User: A phenylalanine on one of this target's helices meets several side chains of my minibinder. How does the design respond to swaps there and nearby?

The target is UPF0246 protein EVA60_01450 from Gammaproteobacteria: MLAILSPAKSLNTDLSVDRSMITTPQFLEEATTLTNMMREFSPSDLASLMKLSDKLSALNAARFEQWSPDHQADDLLPAVYAFNGDVYQGLDVQTLGPDALNQLAGHVRILSGLYGLLRPFDAMRPYRLEMGTKLKGQAITSLPEFWKNKITQRLNADLNGAPLVNLASNEYSAAVDFRAIEGPVISPVFKDLKNGEYKIISFYAKRARGLLARFIVETDAQTVTDLQAFDDGGYRYSNKHSTLDAPCFIRDPEVR

The 63-residue starting binder is: SYADEVDNIDDPQEAYDRIMALKRELNENRAKYAAAGQGALWVRRRAELKELFADFLEYYFGR

Predicted starting complex, target first:
């Protein structure tokens, strides 16, 4: 089974990691096209386009100028180490054992506005380009529509009929044509008890996506039924709150 | 939804700034909602943002 994750806006840039499993991104021609388009924006345009501070706009303008299709440089981080966010804190790749690390590329893909679809060990250059960024007045106006067929075809090839687990945000999963996925699509749900009701609290649910991705990798999960054993972070499977393709995990405040 | 607006923000200060910007935009548009007969929708969106901010505070600073 293969889980898709959102990227993170925060990046590690000075981390030393094992690069023995490093691979090359599969959509470098597309990433080059998007980079050339993004280079036409001033820092002020980037600030308006992506709602960035002056500092982040200057940083990301420089990142686009420094970006190159050459990903053989020995200082590039694998994507799964480069992203620094709550999902990636839940996945916690730096504490995975050797067997789990060897399973990681078989279980995880990362959606990206610039790279489309990354394998965990694909070498990555620093960037910020959100999938939901509105690019009106450009040759490419919608990143989800630009990526949808390319990402969906790559996922079908990697899945070979196995279940897809959607652990991405709505912004990023918009770049996947789920109706064209050739196997089961599983959409896990994470709920916390609040005011006598189990409900989705987005901040907790985001970290839980990382925890479930870790569980899939550590257990070499193959089926939706295998996910029912997930109990990390105080979560438990709830048959009552689940639907056929949406396993639901609930959590009480005292165990969080 | 407003939750989607912050779902990909991991930095607490950036998330706070985004929530405050959404609150300002909603308040600035109050007259526009009223003119469109959408006063009840405005109230629901204000309650949604209030809940999102309470969840933000609990996650980063609460228990």
């Amino acid at each position: 089974m293969l889980a898709i994750l959102s990227p993170a806006k925060s990046l590690n840039t000075d981390l030393s990691v094992d690069r023995s499993m490093i691979t090359t991104p599969q959509f470098l021609e597309e990433a080059t096209t998007l980079t050339n388009m993004m280079r036409e924006f001033s820092p002020s345009d980037l600030a308006s386009l992506m709602k960035l501070s002056d500092k982040l706009s200057a940083l990301n303008a420089a990142r686009f100028e420094q970006w190159s299709p050459d990903h053989q440089a020995d200082d590039l981080l694998p994507a799964v180490y480069a992203f620094n966010g709550d999902v990636y804190q839940g996945l916690d790749v730096q504490t995975l054992g050797p067997d789990a690390l060897n399973q990681l590329a078989g279980h995880v893909r990362i959606l990206s506005g610039l790279y489309g679809l990354l394998r965990p060990f694909d070498a990555m250059r620093p960037y910020r380009l959100e999938m939901g960024t509105k690019l009106k007045g450009q040759a490419i106006t919608s990143l989800p529509e630009f990526w949808k067929n390319k990402i969906t075809q790559r996922l079908n090839a990697d899945l070979n009929g196995a279940p897809l687990v959607n652990l991405a945000s709505n912004e990023y999963s918009a770049a996947v044509d789920f109706r064209a996925i050739e196997g089961p699509v599983i959409s896990p749900v994470f709920k916390d008890l609040k005011n006598g009701e189990y409900k989705i609290i987005s901040f907790y649910a985001k970290r839980a996506r990382g925890l479930l991705a870790r569980f899939i990798v550590e257990t070499d999960a193959q089926t939706v039924t295998d996910l029912q054993a997930f109990d990390d972070g105080g979560y438990r499977y709830s048959n009552k709150h689940s639907t056929l393709d949406a396993p639901c995990f609930i959590r009480d405040p005292e165990v969080r | 939804s407003y939750a989607d607006e912050v779902d990909n923000i991991d930095d607490p200060q950036e998330a706070y700034d985004r929530i405050m910007a959404l609150k300002r935009e909603l308040n600035e548009n109050r007259a526009k909602y009223a003119a469109a007969g959408q006063g009840a929708l405005w109230v629901r969106r204000r309650a949604e943002l209030k809940e999102l901010f309470a969840d933000f505070l609990e996650y980063y600073f609460g228990r």

Reply: That residue is the target's F203, touched by the binder's V6, L52, D55, F56, Y59 and Y60. Nearby, the binder's loop at positions 7–10 meets a polar patch including the target's S169, K206 and R209. All structures and effects of swaps here come from a prediction model, not from measurement.

User: What does I9K/D10Q/Y59K do?

Reply: It is predicted to be very harmful, with no reliable binding pose. In the starting binder, I9 rests against the target's K9, D10 forms a salt bridge with target K206, and Y59 contacts target D86, F203 and Y204. Losing an acid and adding two lysines probably suits this basic site poorly, though no single swap can be blamed.

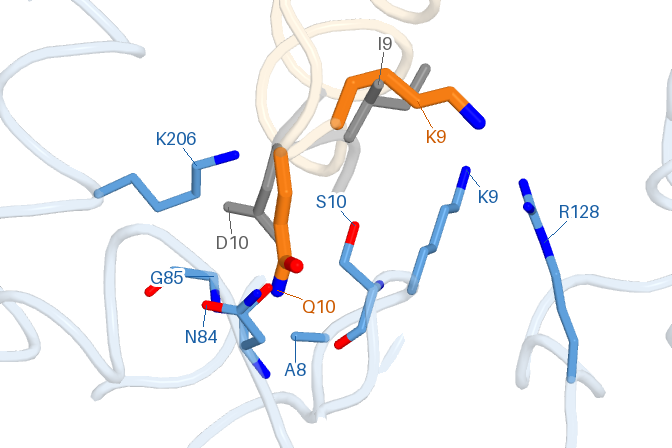
Binder D10Q and I9K laid onto the earlier pose near target K9, G85 and K206, with old side chains gray, new ones orange and target residues blue. Here and below, any dashes link polar atoms that lie close in one sampled model; the text follows the consensus of the predictions, so the two can differ.

User: And A21S, in the second helix?

Reply: It is predicted to be harmless, but no advance. Neither alanine nor serine holds a contact with the target there, so the starting design remains the current lead.

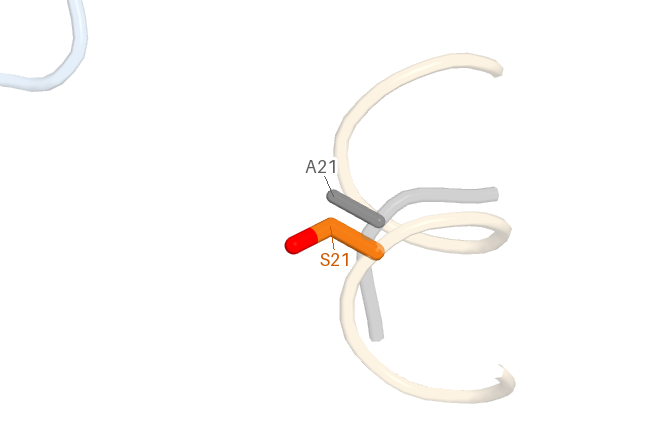
Binder A21S, with no target residue near enough to draw.

User: What about N8D in the loop?

Reply: This variant outperforms the start in silico and becomes the current lead. The binder's N8 hydrogen-bonds to target S169 and E171 and lies against Y172. D8 keeps the S169 and Y172 contacts and adds hydrogen bonds to target S6 and, through the backbone, K9. These plausibly outweigh trading the E171 bond for a close approach between two acids.

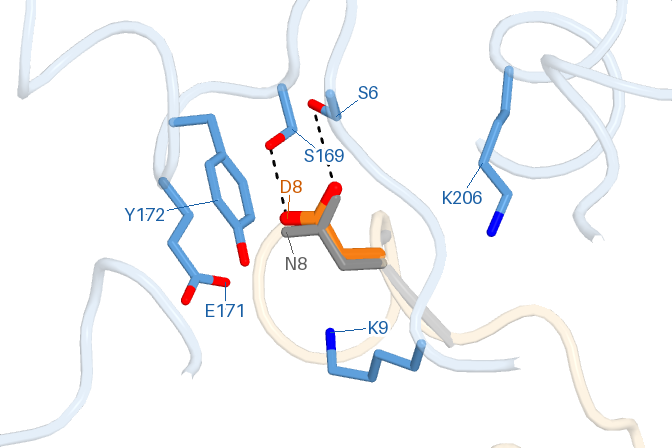
Binder N8D among target S6, K9, S169, E171 and Y172.

User: Then D8F at the same position?

Reply: By the model, it is far less likely to bind, and no dependable pose emerges. A phenyl ring cannot make the aspartate's hydrogen bonds to target S6 and S169, and it needs more room. This lone swap suggests that the spot favors a small polar side chain.

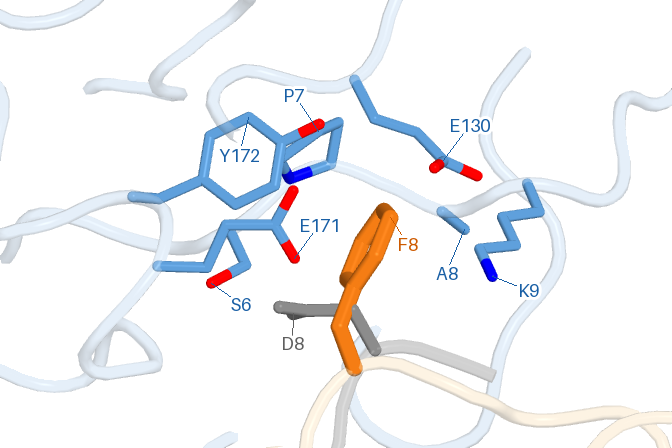
Binder D8F near target S6, K9, E171 and Y172.

User: How does D4S/I9D/D10K fare?

Reply: It underperforms the current lead badly in silico, leaving its placement uncertain. In the lead, D4 hydrogen-bonds to target N170, I9 makes a backbone hydrogen bond with target K206, and D10 pairs with that lysine's charge. Turning this attraction into repulsion is a plausible cause, but the other swaps may contribute.

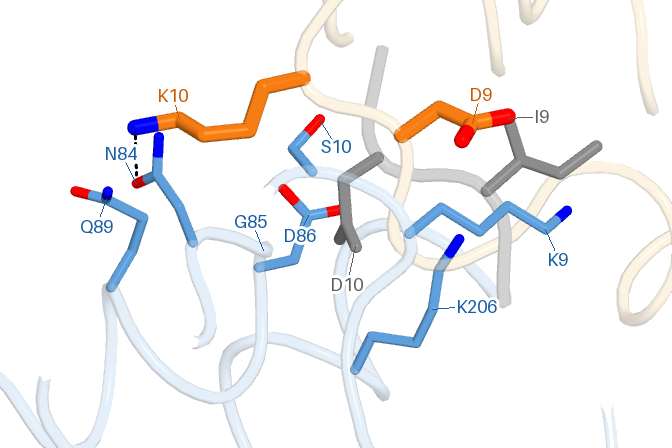
Binder D10K and I9D near target K9, D86 and K206.

User: What happens with R18L/F56R/Y60Q?

Reply: The combination is predicted to be severely harmful, and the model cannot settle on a complex. The binder's R18 lies against target K51, while F56 and Y60 both press on F203. Replacing two aromatic rings with polar side chains probably strips away nonpolar packing, although the leucine's share is unknown.

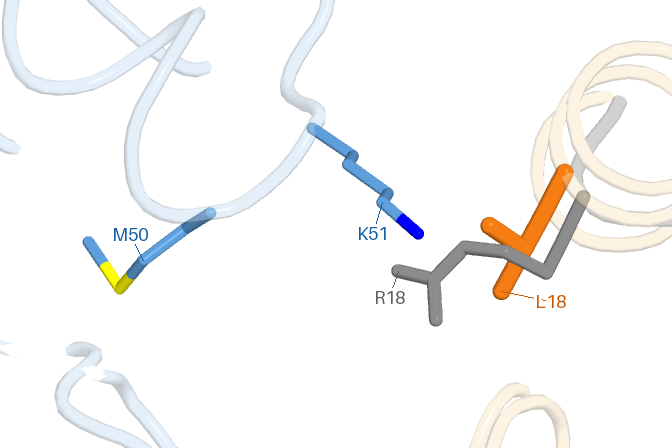
Binder R18L beside target M50 and K51.

User: And A15I/F53L?

Reply: Together they are predicted to be helpful, and both enter the current lead. A15 has no lasting target contact, whereas the larger I15 reaches target F203. Position 53 stays off the interface with either side chain, and binder Y60 gains a hydrogen bond to target D86. Fuller packing around F203 is an appealing explanation, but neither swap is tested alone.

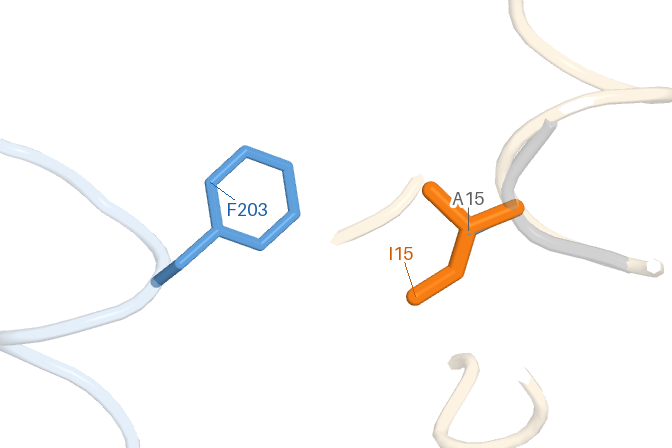
Binder A15I next to target F203.

User: What does F56Y change?

Reply: It is predicted to be harmless, performing about like the current lead, which keeps F56. Both rings sit against target F203, and the added hydroxyl finds no target partner.

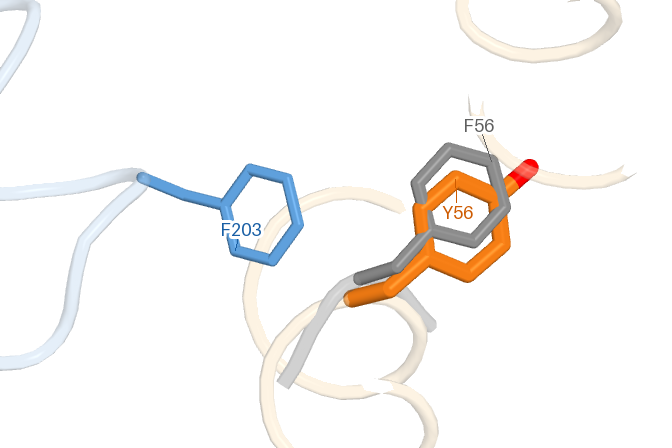
Binder F56Y beside target F203.

User: How about V6W/D8Y/D55W?

Reply: This variant is much less likely to bind, by the model, which gives no trustworthy pose. The binder's V6 and D55 both touch target F203, and D55 also forms a salt bridge with target K194. Three large rings may crowd the interface while removing that bridge and D8's side-chain hydrogen bonds. The tyrosine echoes D8F, so the tryptophans cannot be judged separately.

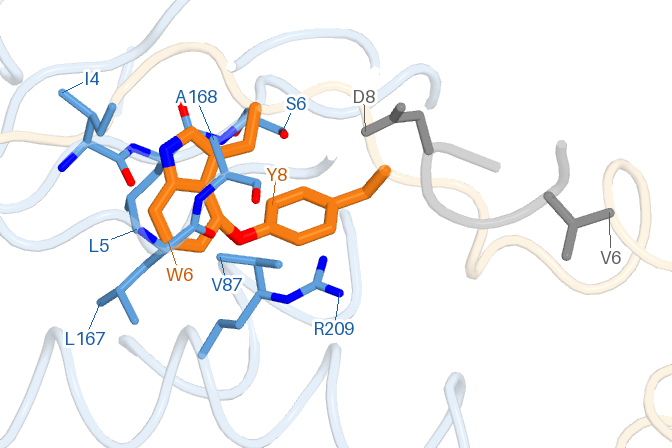
Binder D8Y and V6W laid onto the earlier pose near target S6, A168 and R209.

User: What comes of K23M/K32E/K50E?

Reply: It outperforms the current lead in silico, so all three swaps carry forward. None of these positions holds a target contact before or after. Elsewhere, binder D10 gains contact with target A8 and loses a hydrogen bond to the backbone of target D86. The contacts don't clearly explain the gain. A more negative binder may suit the site's lysines and arginines, or its helices may be better supported.

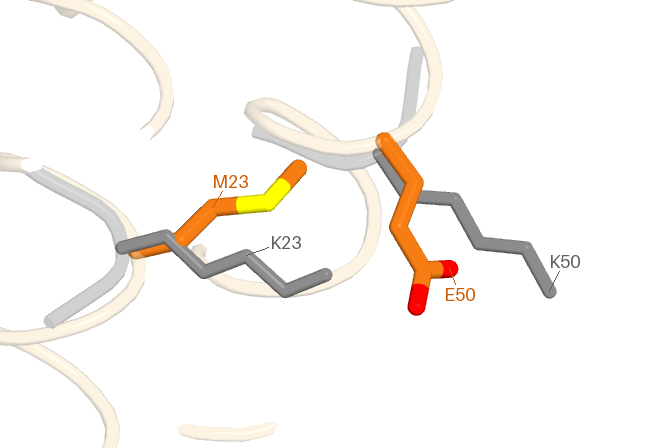
Binder K23M and K50E, with no target residue within drawing range.

User: And A3Q, in the first helix?

Reply: It is predicted to be harmful and is not kept. A3 only grazes target S202, while glutamine makes fuller contact. Meanwhile binder D10 loses target A8 and approaches the negative D86, regaining its backbone hydrogen bond there. That rearrangement may cost more than the added contact provides.

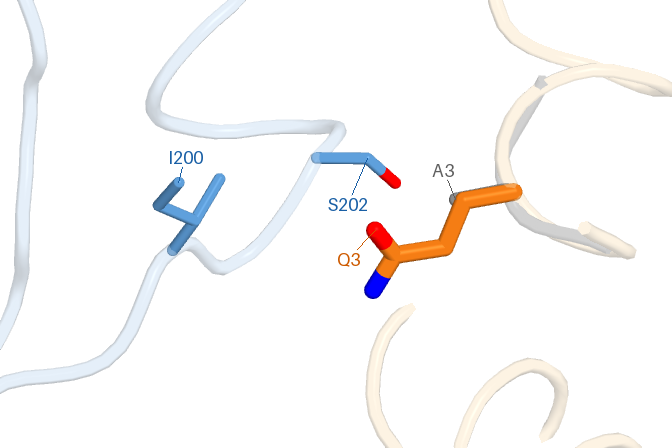
Binder A3Q near target I200 and S202.

User: What about D8I/E14Y/Y60S?

Reply: In silico it underperforms by a wide margin, without a credible pose. The swaps remove D8's hydrogen-bonding group, E14's salt bridge partner for target R128, and the Y60 ring that contacts target F203 and D86. Any of these losses could matter, and the first fits the other results at position 8.

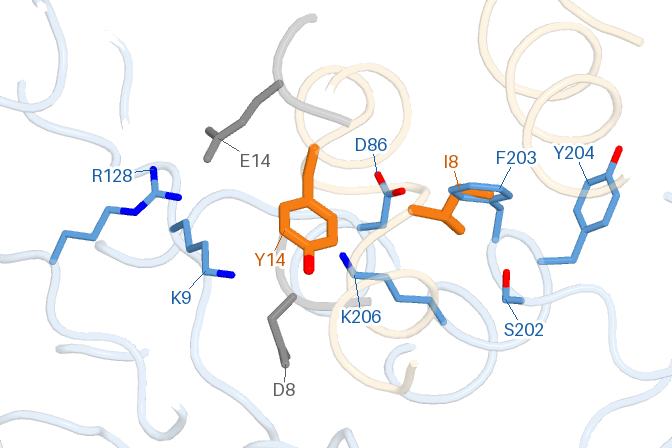
Binder D8I and E14Y laid onto the earlier pose, with target K9, R128, F203 and K206.

User: R18 sits near the target's positive K51. What does R18E do?

Reply: The model makes it less likely to bind, so R18 stays. Glutamate does replace the like-charge contact with a salt bridge to target K51. However, binder D8 loses its hydrogen bond to target S6, and D10 loses contact with target A8. The new pair seems not to compensate for a loosened loop.

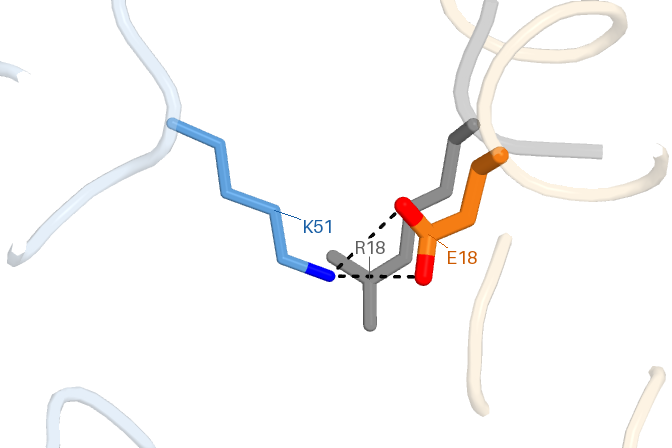
Binder R18E facing target K51.

User: And L52E/E58D, in the third helix?

Reply: This pair is predicted to be strongly harmful, and the binder shifts position. L52 rests on target F203, but E52 has no stable target contact. Position 58 only brushes the target with either acid. Binder V6 slides from F203 toward target A205, K206 and R209, while D7 loses its S169 contact and K206 backbone hydrogen bond. Losing the leucine is the likelier cause, though this variant doesn't isolate it.

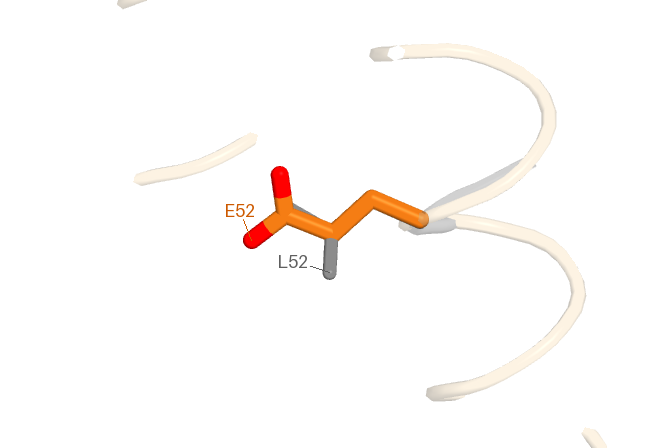
Binder L52E, with the old binder laid onto the new pose and no target residue close enough to show.

User: How does L52K compare?

Reply: It underperforms the current lead in silico, though less drastically. Lysine still touches target F203, probably through its hydrocarbon stem, and adds a hydrogen bond to target S202. But binder D4 loses target N170, and D7 loses target S169. Both variants at position 52 suggest that leucine seats the binder better than a charged side chain.

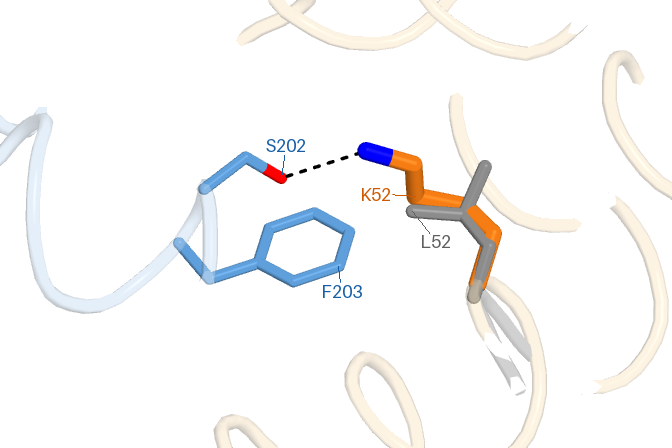
Binder L52K beside target S202 and F203.

User: Which design comes out best overall?

Reply: The one carrying N8D/A15I/K23M/K32E/K50E/F53L. It far outperforms the start in silico, with a confidently predicted interface.

Its sequence is: SYADEVDDIDDPQEIYDRIMALMRELNENRAEYAAAGQGALWVRRRAELEELLADFLEYYFGR

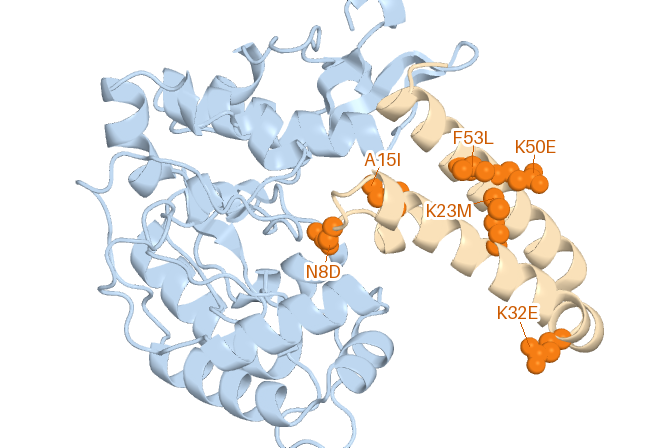
The final complex, with the target pale blue, the binder pale orange and side chains that differ from the start as orange spheres.

User: So what does this target want from a binder?

Reply: The predictions favor a nonpolar cradle for target F203, built from binder V6, I15, L52, F56, Y59 and Y60, with tyrosine also accepted at 56. Beside it, they favor a small hydrogen-bonding residue at position 8, with aspartate ahead of asparagine, facing target S6 and S169.

The best model also pairs binder acids with target bases: D7 with R209, D10 with K206, E14 with R128, and E51 and D55 with the K194/K199 patch. Binder D4 hydrogen-bonds to target N170, and Y59 and Y60 to target D86. These roles are less certain, since none is probed by a lone swap.

The predictions argue against bulky or nonpolar residues at position 8, charge at 52, glutamine at 3 and glutamate at 18. A new contact can coincide with losses in the loop at positions 7–10, so favor swaps that leave its hold on the target intact.